The starting design is an 86-residue minibinder that lays its first and third helices against an RNA polymerase alpha subunit C-terminal domain-containing protein from Duncaniella.

Target sequence: MFDTPSTSNEFDKYDEPRLHMERLLKAHLVEFDISLRILCPLEKAGIRTLGDLVNQTAKGLRKINQLGRISVETLEKFLAYHGLSLAK

Starting binder: ESEEEEIIRELGKLFYKAMVYRIGDRKEARKFRKRFAKKIRRMFKKGMSEDEVYDRADEIFRRAIRLGGDDFYDFMDNMLEDDDDD

All structures and binding effects here are computed, not measured.

The binder's Leu11, Leu14, Tyr54 and Phe61 cover a hydrophobic patch formed by target Leu36, Leu39 and Cys40. Around it, salt bridges reach target Asp33, Arg37, Glu43 and Lys44. Each variant mutates the template, meaning the best binder so far.

## Positions 6, 54 and 58

Do isoleucine in place of Glu6, glutamate in place of Tyr54 and threonine in place of Asp58 affect binding at all? Yes, they greatly weaken predicted binding. No reliable pose emerges. The original residues hold target Lys44, Ser35, Leu36 and Arg37, so several anchors are at stake together.

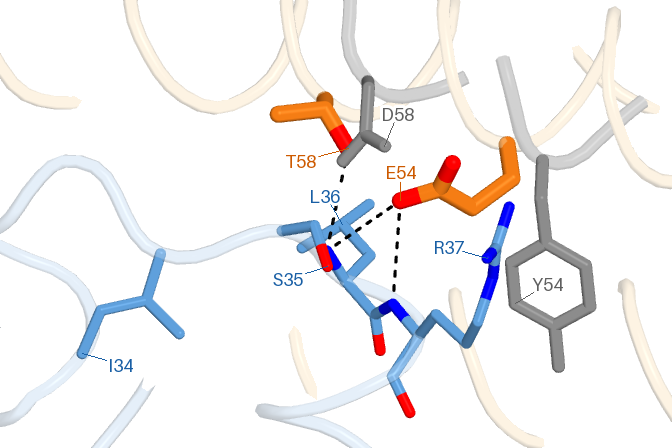
Glutamate and threonine replace Tyr54 and Asp58 near target Leu36 and Arg37, with old side chains gray, new ones orange and target residues blue. Each close-up shows one of several predicted models, with close polar atoms joined by dashes; the discussion ignores those that don't recur across predictions.

## Position 18

Does valine in place of Ala18 weaken binding? Yes, in the prediction it does. Both touch target Val30, but binder Leu14 loses target Leu39 and Cys40, suggesting that the extra bulk shifts the first helix.

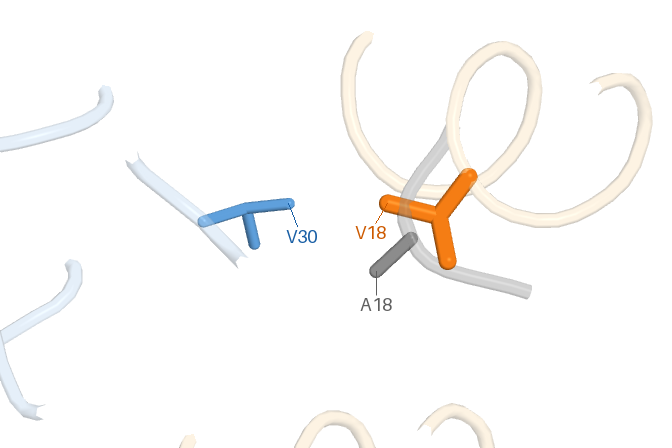
Valine replaces Ala18 beside target Val30.

## Position 57

Is binding enhanced by isoleucine in place of Ala57? No, it is predicted to diminish. Isoleucine presses against target Leu36, which alanine only grazes, but binder Glu50 and Asp58 lose target Arg37 and Ser35, respectively. Filling this space may displace the neighbours.

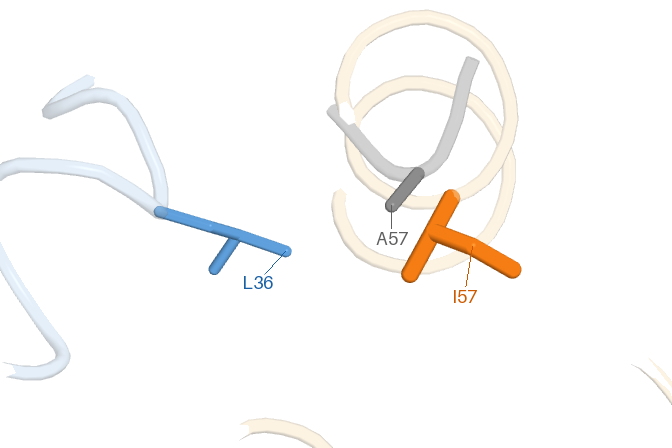
Isoleucine replaces Ala57 beside target Leu36.

## Position 51

Any binding benefit from leucine in place of Asp51? None, it is a predicted liability. Leucine rests against target Arg37, but the salt bridges from binder positions 50 and 51 both vanish. Packing seems a poor substitute for charge pairing here.

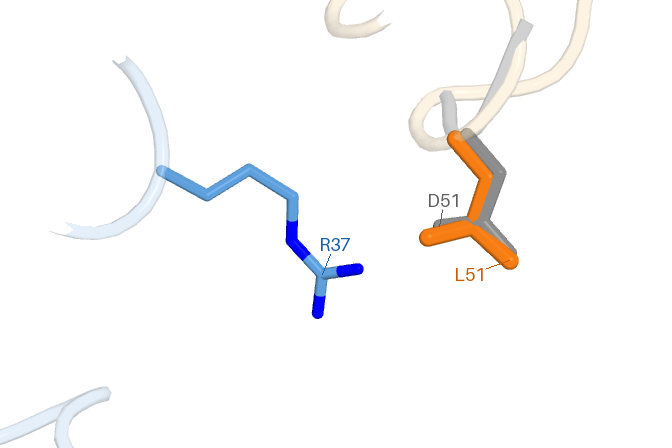
Leucine replaces Asp51 beside target Arg37.

## Position 17

With tryptophan in place of Lys17, does the binder become less sticky? No, it is modelled as about equally sticky, and the template stays. A salt bridge to target Glu43 gives way to packing against target His28. Other contacts also shift, and gains and losses may cancel.

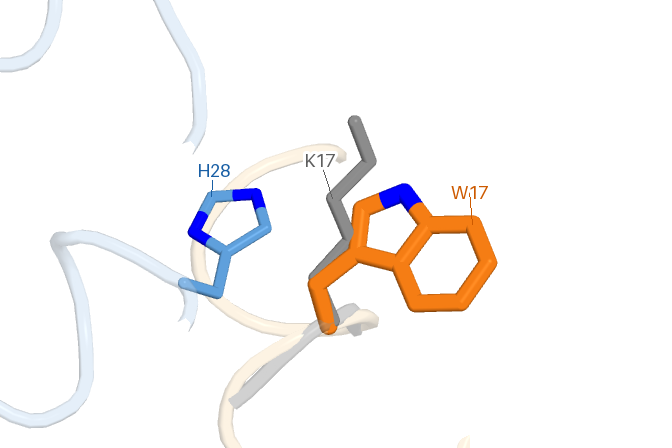
Tryptophan replaces Lys17 near target His28, with the old binder overlaid on the new pose.

## Positions 54 and 57

Do leucine in place of Tyr54 and proline in place of Ala57 do anything to binding? Yes, computed binding is far weaker, with no dependable pose. The ring covering target Leu36 and Arg37 is gone, and proline may distort the third helix.

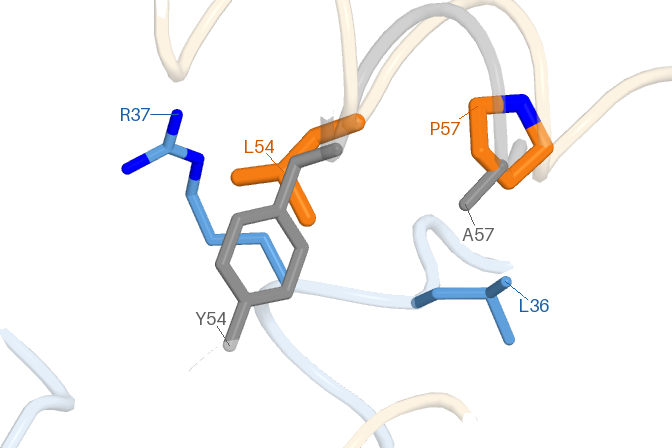
Leucine and proline replace Tyr54 and Ala57 near target Leu36 and Arg37.

## Positions 14 and 57

Do glutamine in place of Leu14 and isoleucine in place of Ala57 weaken binding? Yes, predicted binding drops sharply, and the pose is uncertain. The isoleucine alone costs less, so polar glutamine probably adds harm where leucine covers target Leu39 and Cys40.

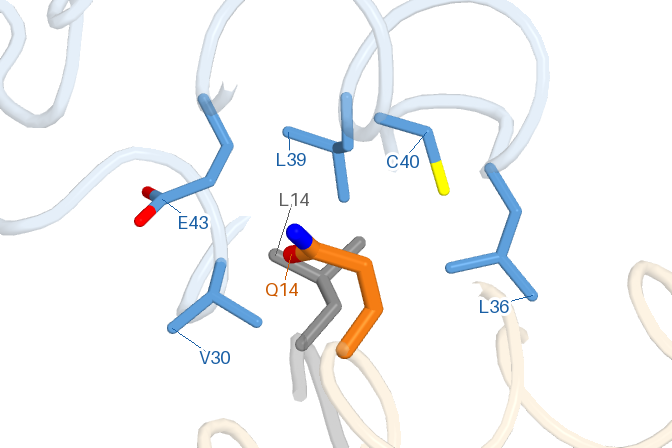
Glutamine replaces Leu14 near target Leu39, Cys40 and Glu43.

## Positions 17, 54 and 62

Is binding enhanced by isoleucine in place of Lys17, serine in place of Tyr54 and lysine in place of Arg62? No, it is greatly diminished in the model, which cannot place the binder reliably. Losing the charge facing target Glu43 and the ring over target Leu36 could both contribute.

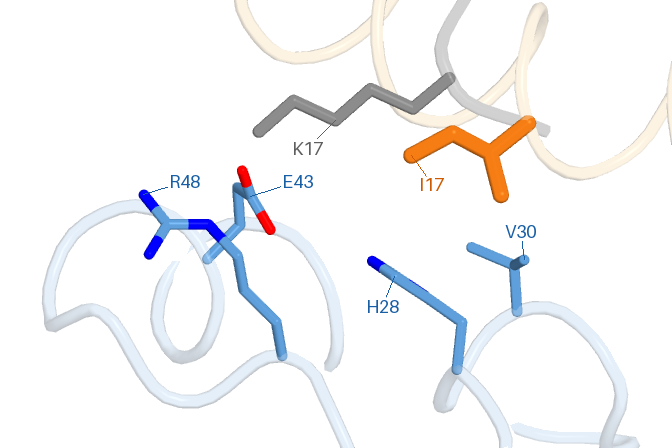
Isoleucine replaces Lys17 near target Glu43 and Arg48.

## Positions 11, 18 and 21

Any benefit from glutamine in place of Leu11, serine in place of Ala18 and proline in place of Tyr21? None, they are a severe predicted liability, leaving no trustworthy pose. Side chains facing target Leu36, Cys40 and Val30 turn polar, while proline may disrupt the first helix.

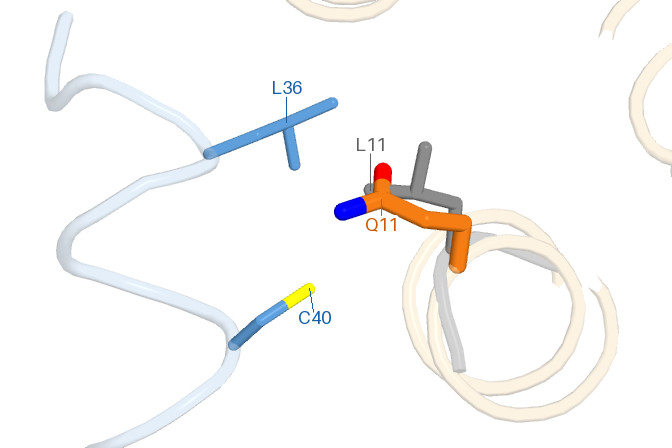
Glutamine replaces Leu11 near target Leu36 and Cys40.

## Position 61

With leucine in place of Phe61, does the binder become less sticky? Yes, it is expected to. Both side chains lie against target Leu36, so the contacts do not explain the loss. Perhaps the broader ring fills the space better.

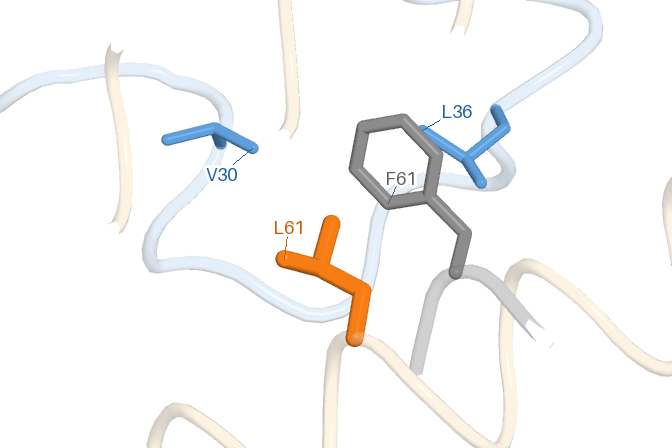
Leucine replaces Phe61 near target Val30 and Leu36.

## Positions 18, 58 and 61

Do proline in place of Ala18, asparagine in place of Asp58 and isoleucine in place of Phe61 change binding at all? Yes, they weaken modelled binding greatly. Proline only brushes target Val30, isoleucine hardly reaches target Leu36, and asparagine lacks aspartate's hydrogen bond to that leucine's backbone. New hydrogen bonds from binder Arg62 to the target backbone apparently cannot compensate.

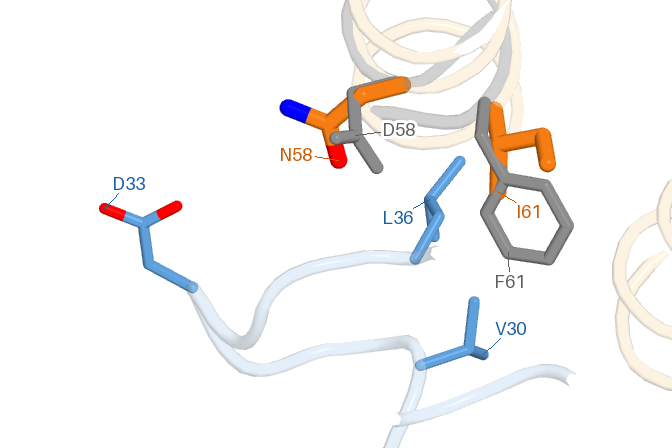
Asparagine and isoleucine replace Asp58 and Phe61 near target Val30, Asp33 and Leu36, with the old binder overlaid on the new pose.

## Position 57 again

Does tyrosine in place of Ala57 weaken binding? Yes, drastically in the prediction, and no convincing pose remains. As with isoleucine, the likely trouble is limited room beside target Leu36.

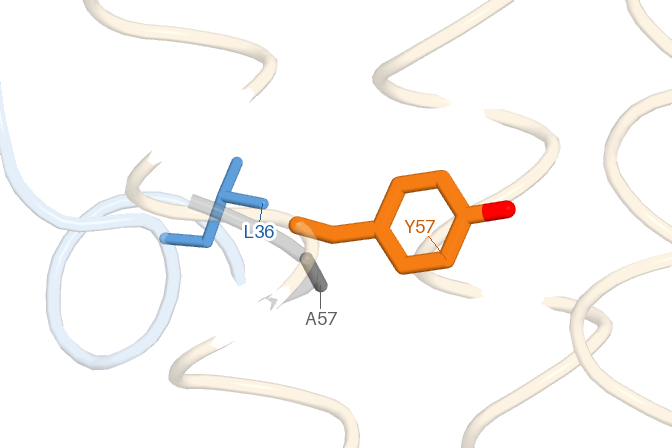
Tyrosine replaces Ala57 beside target Leu36.

## Positions 50 and 51

Is binding enhanced by arginine in place of Glu50 and isoleucine in place of Asp51? No, computed binding is diminished. Isoleucine touches target Arg37, and the new arginine finds no steady partner. Both salt bridges disappear, again suggesting that target Arg37 prefers an acidic neighbour.

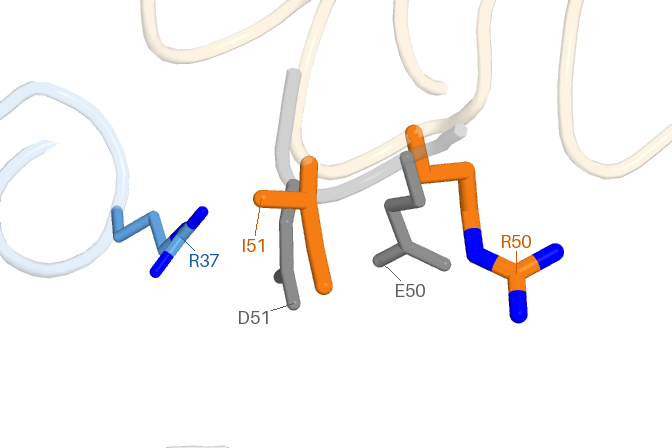
Arginine and isoleucine replace Glu50 and Asp51 near target Arg37.

## Positions 14 and 66

Any benefit from histidine in place of Leu14 and methionine in place of Arg66? None, the pair is a major predicted liability, with an unresolved pose. Histidine brings polarity to the hydrophobic patch, and methionine cannot form a salt bridge with target Asp33. Either could matter.

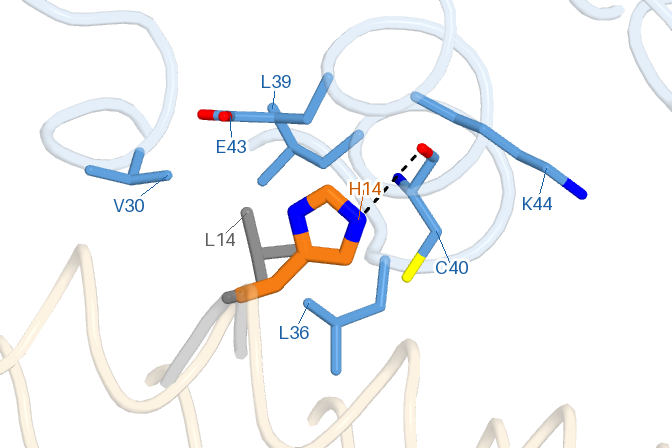
Histidine replaces Leu14 near target Leu36, Leu39 and Cys40.

## Positions 10, 57 and 65

With lysine in place of Glu10, glutamate in place of Ala57 and aspartate in place of Ile65, is the binder less sticky? Yes, far less by prediction, and its placement is doubtful. Lysine may repel target Lys44, which Glu10 touches, while the new acids may suit target Leu36 and Val30 poorly.

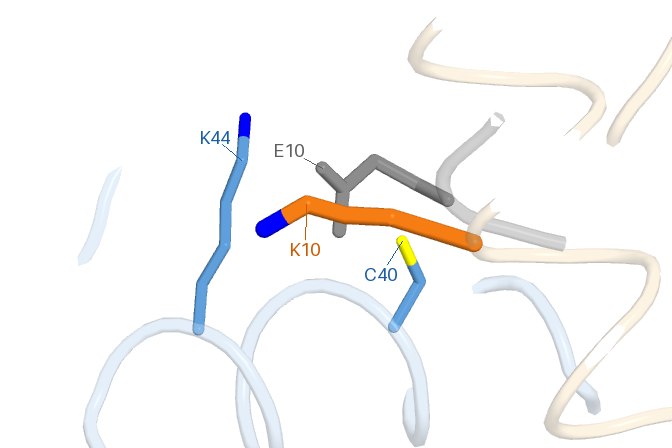
Lysine replaces Glu10 near target Cys40 and Lys44.

## Positions 17, 21 and 65

Do arginine in place of Lys17, valine in place of Tyr21 and methionine in place of Ile65 do anything to binding? Yes, they strengthen predicted binding, and this variant becomes the template.

Arginine keeps the salt bridge to target Glu43 and also reaches target Arg48, despite their like charges. Valine still touches target His28, without tyrosine's hydrogen bond, and trades target Val30 for Glu31. Methionine, like isoleucine, only skims the target. These mixed changes do not clearly explain the gain, and no single mutation can take the credit.

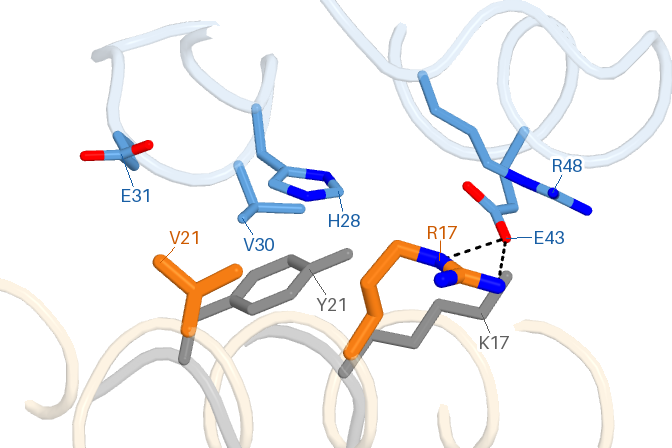
Arginine and valine replace Lys17 and Tyr21 near target His28, Glu31, Glu43 and Arg48.

## Position 10

Does aspartate in place of Glu10 weaken binding? No, it strengthens modelled binding and joins the template. Glutamate merely rests against target Lys44, whereas aspartate also forms a salt bridge. The shorter side chain seems to position the same charge better.

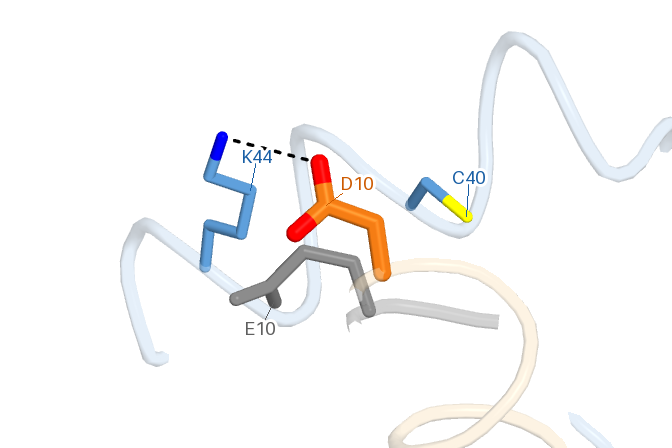
Aspartate replaces Glu10 near target Cys40 and Lys44.

## Positions 14 and 43

Is binding enhanced by valine in place of Leu14 and phenylalanine in place of the binder's Met43? Yes, predicted binding is enhanced, and both are kept.

Valine retains target Leu39, Cys40 and Glu43 while exchanging target Val30 for Leu36. Binder Asp10, Arg17 and Phe61 gain contacts with target Cys40, Val30 and Leu39, respectively, suggesting a closer fit. Binder position 43, in the second helix, has no steady target contact before or after, but it could act through the fold, so the two effects cannot be separated.

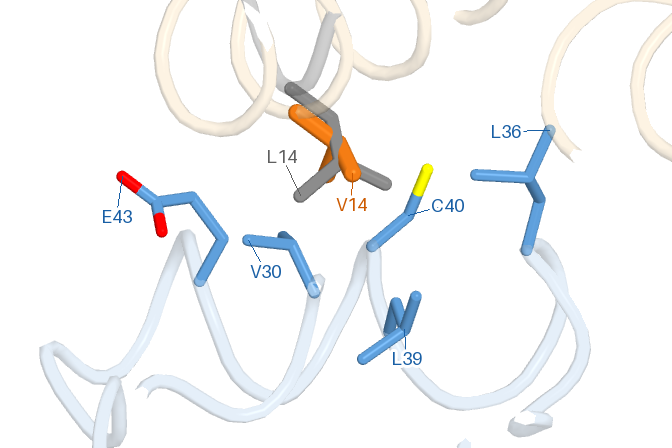
Valine replaces Leu14 near target Leu36, Leu39, Cys40 and Glu43.

## What the target wants

The best design overall carries Asp10, Val14, Arg17, Val21, Phe43 and Met65. It is predicted to bind far better than the start, with a confidently modelled interface.

Its sequence: ESEEEEIIRDLGKVFYRAMVVRIGDRKEARKFRKRFAKKIRRFFKKGMSEDEVYDRADEIFRRAMRLGGDDFYDFMDNMLEDDDDD

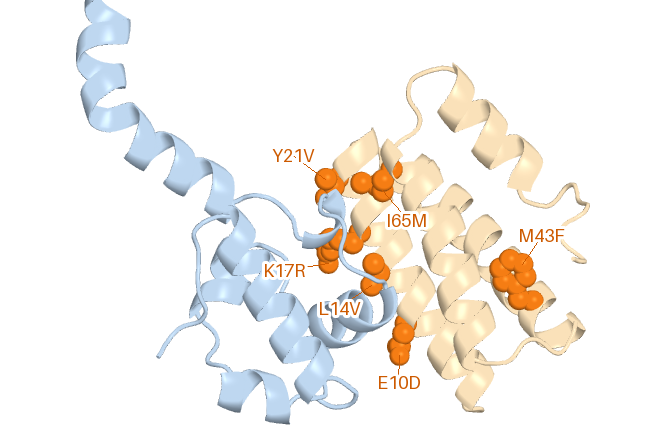
The final complex shows the target in pale blue and the binder in pale orange, with mutated side chains as orange spheres.

The predictions favor nonpolar cover for target Leu36, Leu39 and Cys40: aliphatic side chains at binder positions 11 and 14, and aromatic rings at 54 and 61. They also favor keeping binder Ala18 and Ala57 small, while valine at 21 is accommodated beside target His28.

Around this core, they favor complementary charges: acids at binder positions 6 and 10 for target Lys44, an acid at 51 for target Arg37, and arginines at 17 and 62 for target Glu43 and Asp33. Binder Asp58 adds a hydrogen bond to the target backbone. Single mutations support the choices at 10, 18, 51, 57 and 61, and show that 17 tolerates tryptophan. The other preferences are inferred from contacts and combined mutations.

The predictions argue against polar groups in the hydrophobic core, proline in the contacting helices, extra bulk at 18 or 57, and removing the acid at 51.